Q: What surface of the target does this nanobody cover? The target is a STAS domain-containing protein from Hyphomicrobiales, possibly just one domain of it.

Target sequence: MAKVVLIGEDMDAAAMARLKPLFEELAAGTDDVTLDLTGVDFVDSSGIGGLVFLYKRLRLGSRKLRLRGARGQPLQLIAHLRLSDLIEGGKA

Starting nanobody: QLQLVESGGGLVQAGGSMRLSCAASRNVVGYNTGWHRQAPGKQRELVAKIYLGDTKYADSVKGRFTISRDNTKNTVYLQMNSLKVEDTAVYYCAAGRRNGAWSYWGQGTQVTVSS

Modelled complex:
């Protein structure tokens, strides 16, 4: 089972500094990770960097990263950067 | 889709202690979570909140109440010490975006402090 974590702020540089310990803890864990982005309205390059960091760290341990609930600007940016494979396609 | 359920309320004597629990259906470390209360005839007020590890308290409860979180149990706690009759209220657990509206609420648990 994947560990599902809610993200409740936009993912800009300041937010990623606050979230760094959480992302490091998730990377150090053992489960697959799903980030629920329902509470995220904006992602910039710092936010993408955090997602890529987590993806790469999980991949080293053969763990999966999935993104749930992205919409609007975050979804468009993820698609533009060709990261749509991370998007969880399921419905609740 | 986040569900919050409070427990631990009841009757307690002034000067006593009580701990409230808020069970969340998902991990809430990345959401602002907190406790609000509403006494009869009063507006609902924030009591304490926690986000990522930072806490904030209403002045009326500082030094007496402590908010904490157990991420392995998806549970947020409010430890209430040195209770006063003025603390009598329905206590609600809430969660939402950092610096945003409180989007998710529990149904509340009654705390009654008797003199």
């Amino acid at each position: 089972m994947a560990k599902v974590v809610l993200i409740g702020e936009d993912m800009d540089a300041a937010a990623m500094a606050r979230l760094k310990p959480l992302f490091e803890e998730l990377a150090a864990g053992t489960d697959d990770v799903t980030l629920d982005l329902t509470g995220v309205d904006f992602v910039d390059s710092s936010g993408i960097g955090g997602l890529v960091f987590l993806y790469k760290r999980l991949r080293l341990g053969s763990r999966k990263l999935r993104l749930r609930g992205a919409r609007g600007q975050p979804l468009q940016l993820i698609a533009h950067l060709r990261l749509s494979d991370l998007i969880e396609g399921g419905k609740a | 889709q986040l569900q919050l359920v409070e427990s631990g309320g009841g009757l307690v004597q002034a000067g006593g202690s009580m701990r409230l629990s808020c069970a969340a259906s998902r991990n809430v470390v990345g959401y602002n979570t907190g406790w609000h209360r509403q006494a009869p005839g009063k507006q609902r007020e924030l009591v304490a909140k926690i986000y990522l590890g930072d806490t904030k308290y209403a002045d009326s409860v500082k030094g007496r109440f402590t908010i904490s979180r157990d991420n392995t149990k998806n549970t947020v706690y409010l430890q209430m010490n040195s209770l006063k009759v003025e603390d009598t209220a329905v206590y609600y657990c809430a969660a939402g975006r950092r610096n945003g509206a409180w989007s998710y609420w529990g149904q509340g648990t009654q705390v009654t402090v008797s003199s």

A: It covers a strand near the target's N-terminus, the acidic loop that follows, another strand and loop, and one side of a helix. All three of the nanobody's binding loops, CDR1 to CDR3, take part. The structures and binding changes described here are computed, and only experiments could confirm them. Every swap is in the binder, and residues are numbered sequentially along each chain, not by an antibody scheme.

Q: The first trial is R26→F, in CDR1. How does it fare?

A: It comes out ahead of the starting design in the prediction. Arginine forms a salt bridge with target D36 but sits near the target's positive R68. Phenylalanine gives up both the attraction and the repulsion, keeps touching target L6 and adds V4, while binder N27 gains a backbone hydrogen bond to that same valine. A nonpolar ring probably suits this hydrophobic stretch of strand. This variant becomes the working design, the basis for comparison until something beats it.

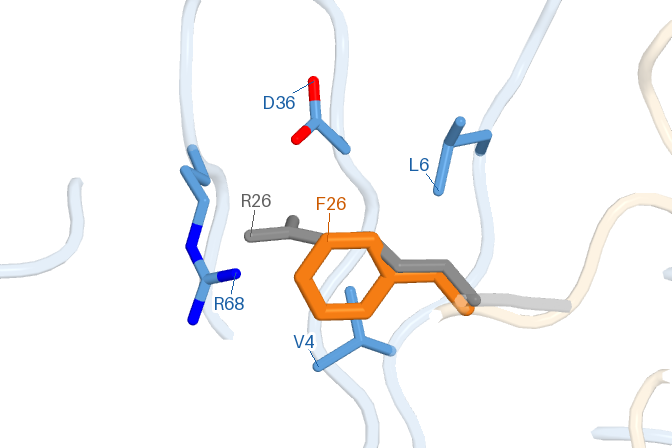
R26→F, with the old side chain gray, the new one orange, and target V4, L6, D36 and R68 blue. Throughout, dashed lines are the polar contacts of just the one model drawn; the description keeps to bonds found in a majority of the models.

Q: What about Y51→V, in CDR2?

A: Computed binding goes down sharply. Tyrosine lies against E9 in the target's acidic loop and hydrogen-bonds to it. Valine, shorter and without a hydroxyl, probably cannot do either job, and the variant has no reliable bound pose.

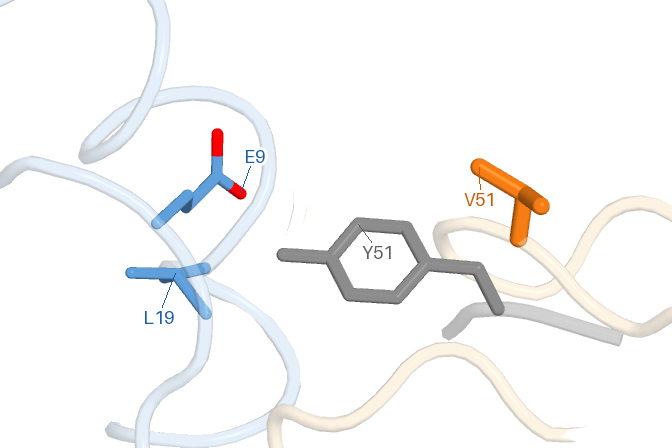
Y51→V laid onto the earlier pose, near target E9 and L19.

Q: And L52→W, next door?

A: It is predicted to bind worse. Like leucine, tryptophan rests on R18 and L19 of the target helix, and it adds a hydrogen bond to target E9. But CDR1 rearranges: binder N27 and G30 lose their backbone bonds to target V4 and G8, while binder V28 and V29 make new contacts with target V5 and L6. The bulky ring may disturb the fit along the strand.

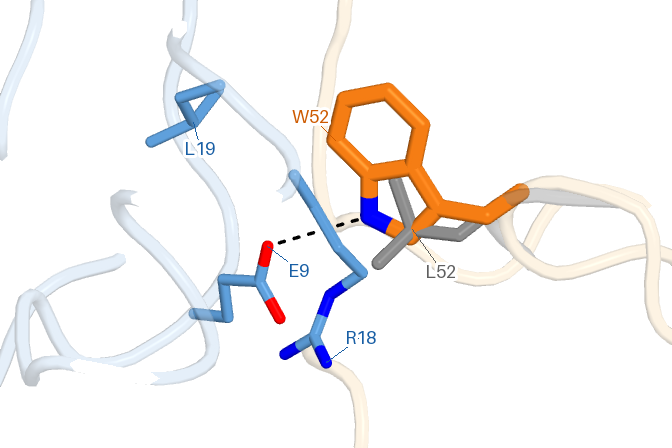
L52→W by target E9, R18 and L19, with the old binder laid onto the new pose.

Q: What does Y31→K do in CDR1?

A: Predicted affinity is far lower. Tyrosine covers target L6, I7 and G8, whereas the lysine variant cannot be placed with confidence. Burying a charge without a partner is costly, so lysine is plausibly unwelcome on that largely nonpolar patch.

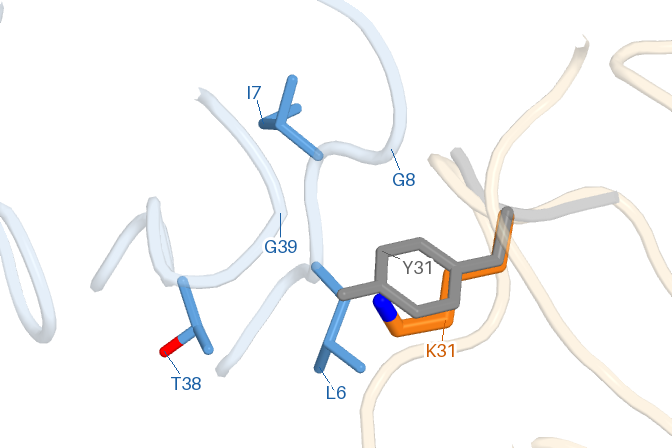
Y31→K laid onto the earlier pose, near target L6, I7 and G8.

Q: How does R98→N, in CDR3, turn out?

A: It comes out behind in the prediction. Asparagine keeps the backbone bond to target G8 and the contact with E9, but no longer reaches target R18. Arginine's packing there may outweigh the repulsion between the two positive charges.

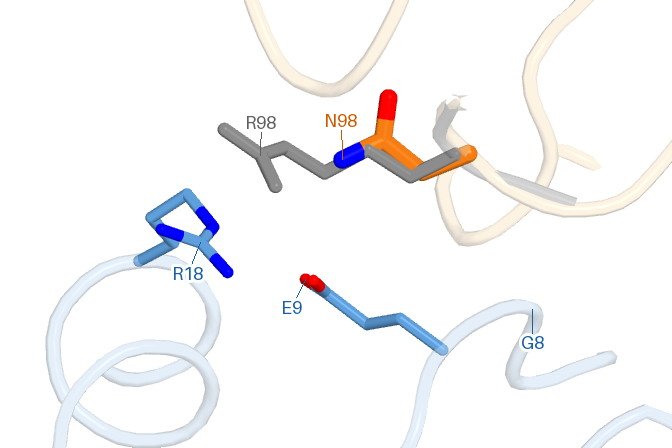
R98→N beside target G8, E9 and R18.

Q: Back in CDR2, what happens with L52→S?

A: Computed binding drops a long way, and no dependable pose emerges. Small, polar serine probably cannot replace leucine's packing against target R18 and L19.

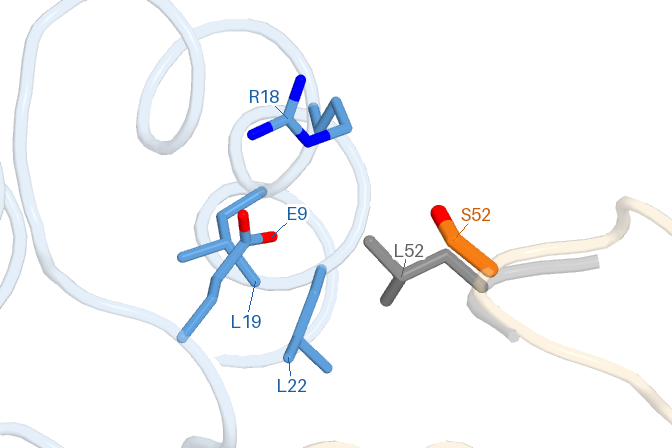
L52→S laid onto the earlier pose, near target R18, L19 and L22.

Q: And L52→Y?

A: This variant is predicted to bind far worse, with its placement uncertain. Leucine now beats one smaller and two larger residues, suggesting that its size and shape suit the helix at target R18 and L19. The contacts don't explain why tyrosine fares worse than tryptophan.

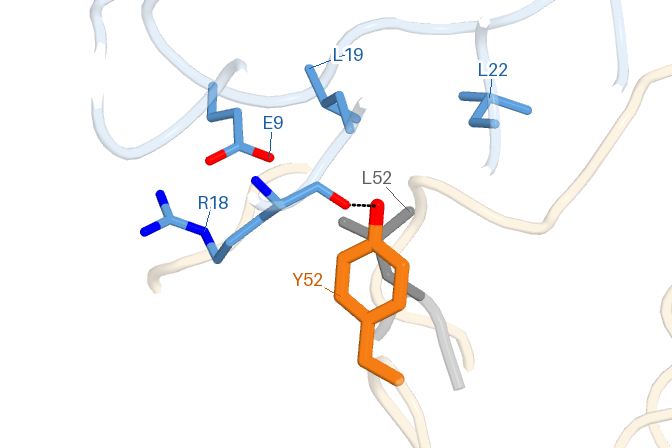
L52→Y beside target E9, R18, L19 and L22.

Q: Y31→F removes a hydroxyl. What follows?

A: Predicted affinity is lower. Phenylalanine touches target L6, I7 and G8 just as tyrosine does, so the contacts offer no reason for the loss.

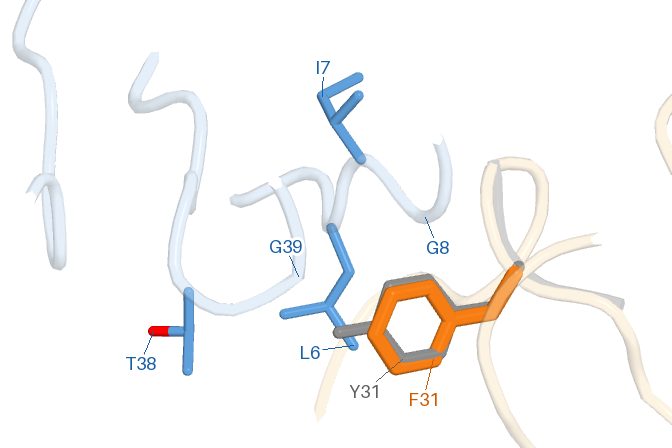
Y31→F beside target L6, I7 and G8.

Q: What about R97→N, in CDR3?

A: It falls far behind in the prediction. Arginine makes salt bridges with target D10 and D41, hydrogen-bonds to the backbone of target G39, and lies against G8 and G39. Asparagine is neutral and probably too short to span these two acidic loops, and its complex has no trustworthy arrangement.

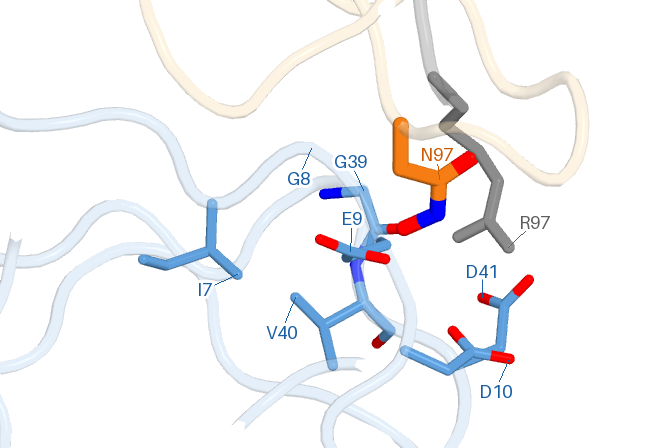
R97→N among target G8, D10, G39 and D41.

Q: How does N27→I, in CDR1, compare?

A: Computed binding stays about the same. The backbone bonds to target V4 and L6 survive, as does the contact with V5, and isoleucine also reaches target L22. Binder V29 leaves that leucine, meets target I7 and gains backbone bonds to L6 and G8, while binder G30 and Y51 lose their hydrogen bonds to the target. Gains and losses may cancel, and the working design keeps N27.

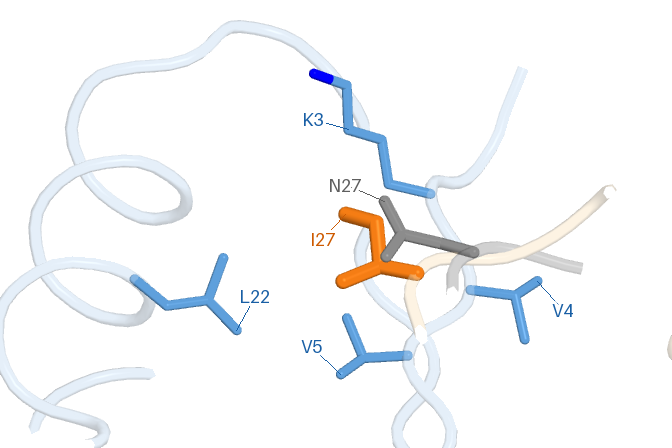
N27→I beside target K3, V4, V5 and L22.

Q: And G30→A, in the same loop?

A: Computed binding goes up. The backbone bond to target G8 remains, and the new methyl group meets target I7. That small hydrophobic contact probably helps, and alanine, being less flexible than glycine, may also steady the loop. The swap joins F26 in the working design.

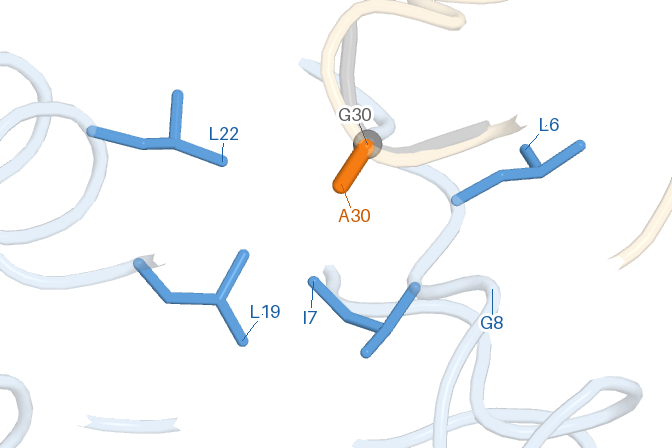
G30→A beside target I7, G8, L19 and L22.

Q: What does the reversal F26→R do now?

A: It is predicted to bind worse. Arginine still touches target L6 but loses V4 and again sits near target R68, this time without the D36 salt bridge. This supports the idea that a nonpolar ring suits the spot better than a positive side chain.

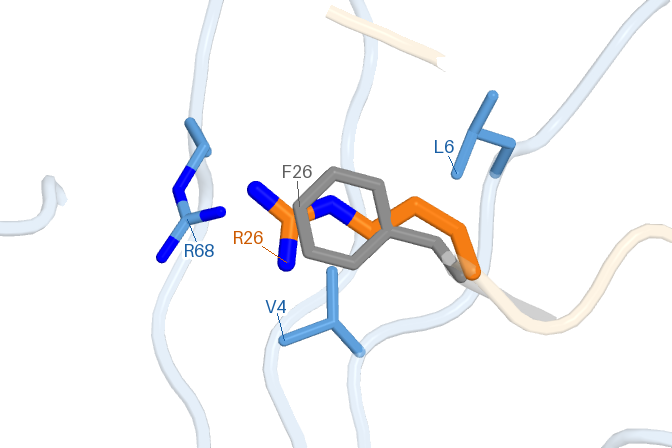
F26→R beside target V4, L6 and R68.

Q: What comes of N32→L, in CDR1?

A: Predicted affinity is essentially unchanged, probably because neither residue makes lasting contact with the target. The swap is not carried forward.

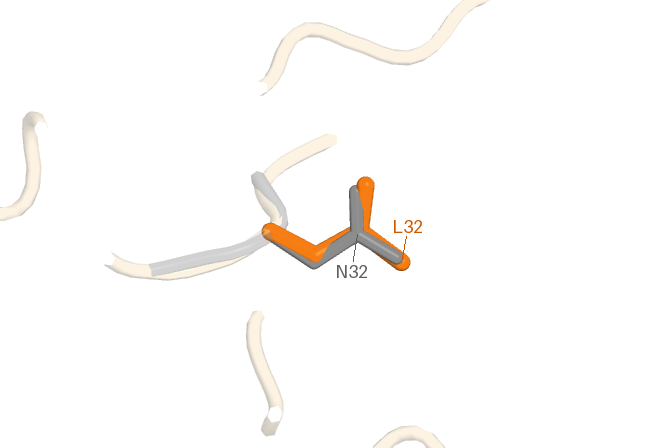
N32→L, with no target residue close enough to draw.

Q: How about Y51→Q?

A: Computed binding goes down steeply, leaving no convincing pose. Glutamine can donate hydrogen bonds, yet like valine it fails to replace tyrosine. The ring and hydroxyl together, one for packing and one for bonding, may be what suits target E9.

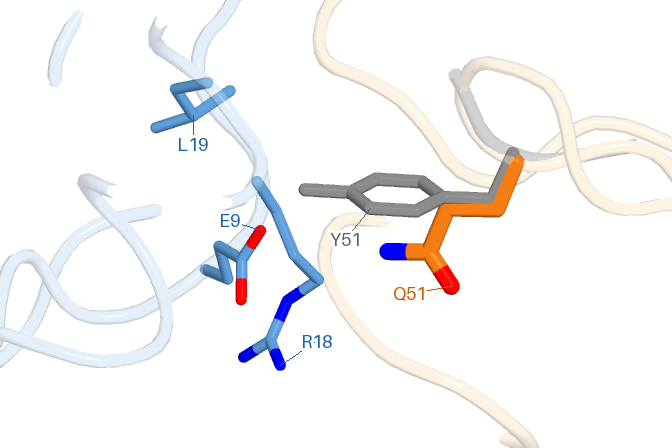
Y51→Q laid onto the earlier pose, near target E9, R18 and L19.

Q: And R98→L?

A: The prediction puts it behind the working design. Leucine keeps the backbone bond to target G8 and the packing against E9 but loses target R18, as asparagine does. A polar and a nonpolar replacement share that loss, which suggests arginine's length is useful.

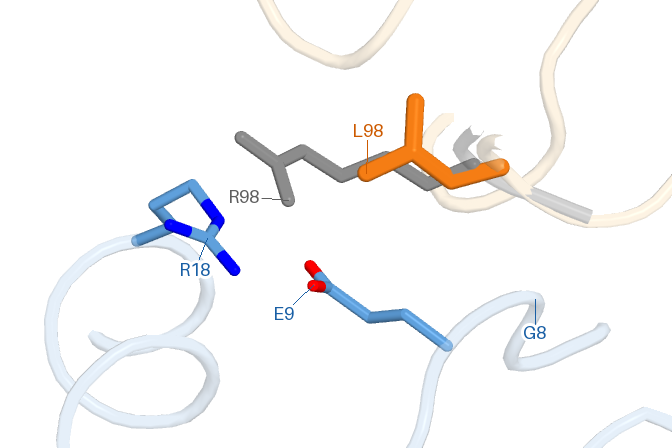
R98→L beside target G8, E9 and R18.

Q: Where does A30→M land?

A: It is predicted to bind far worse. Methionine keeps alanine's contacts with target I7 and G8 and adds target V5, L19, L22 and F23. Those extra contacts don't explain the loss, though the larger side chain may crowd the space between strand and helix.

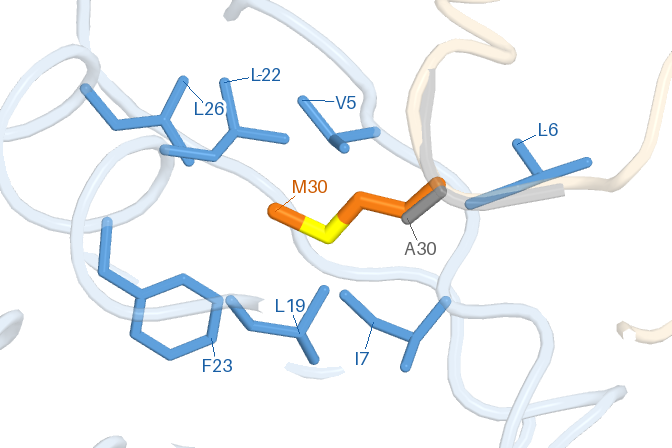
A30→M among target V5, I7, L19, L22 and F23.

Q: What if a charge is reversed, with R98→D?

A: Predicted affinity is much lower, and the bound arrangement is unclear. Aspartate might seem a natural partner for target R18, but it is much shorter than arginine and would bring negative charge near target E9. Lost reach and new repulsion could both contribute.

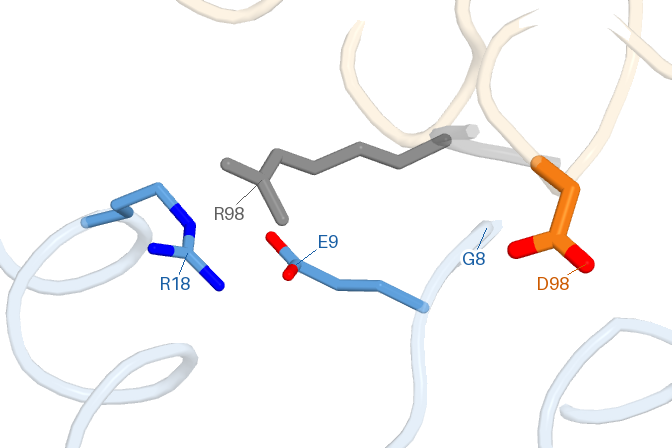
R98→D laid onto the earlier pose, near target G8, E9 and R18.

Q: What does the trial of Y31→A show?

A: It is predicted to bind better. Alanine keeps contact with target L6 while giving up I7 and G8. Binder Y104 now meets target L6, binder L2 and F26 leave it, and binder V29 leaves target L22. Since lysine and phenylalanine both trail tyrosine, albeit before G30→A, the benefit may come from a small side chain letting its neighbours repack. The working design takes this swap.

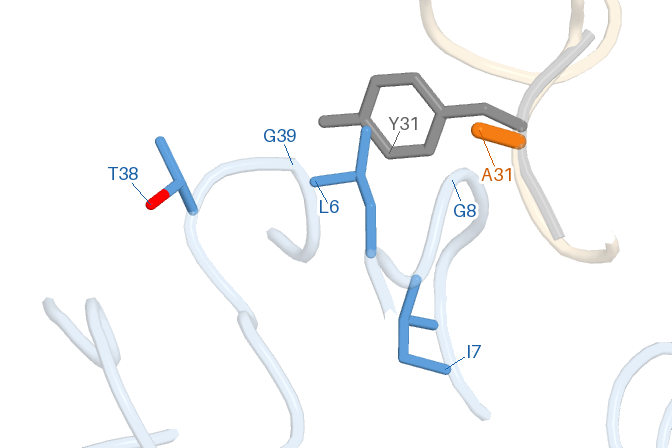
Y31→A beside target L6, I7 and G8.

Q: And Y104→T, in CDR3?

A: It comes out far behind in the prediction. Threonine loses tyrosine's contact with target L6, and binder L52 loses target L19. Binder F26 returns to target L6, but apparently cannot make up for the missing ring.

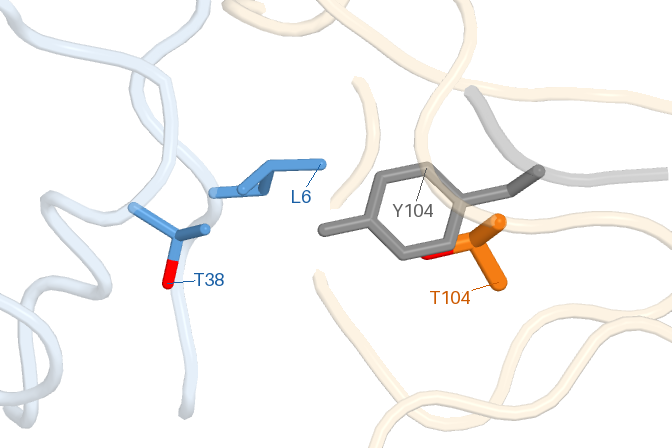
Y104→T beside target L6 and T38.

Q: Which design is best overall?

A: The one carrying R26→F + G30→A + Y31→A, with far higher predicted affinity than the start and a confidently modelled interface.

Final nanobody: QLQLVESGGGLVQAGGSMRLSCAASFNVVAANTGWHRQAPGKQRELVAKIYLGDTKYADSVKGRFTISRDNTKNTVYLQMNSLKVEDTAVYYCAAGRRNGAWSYWGQGTQVTVSS

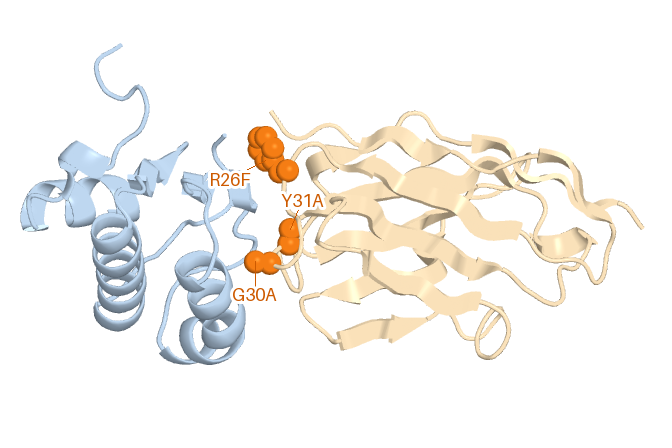
The final complex, with the target pale blue, the binder pale orange and the changed side chains as orange spheres.

Q: What does this target want from a binder?

A: The predictions favor a CDR1 whose backbone pairs with target V4, L6 and G8, with a nonpolar ring at binder position 26 against target V4, and small alanines at 30 and 31 against target I7 and L6. In CDR2 they favor Y51 bonding to target E9 and a medium-sized, aliphatic L52 on the target helix. In CDR3 they favor R97 bridging target D10 and D41, a long R98 reaching target E9 and R18, and Y104 covering target L6.

On the binder, they disfavor positive charge at 26 or 31, bulk at 30, serine or large aromatic rings at 52, and shorter replacements at 51, 97, 98 or 104. At 98, an acidic residue fares worst of those tried. Extra contacts alone do not ensure better computed binding.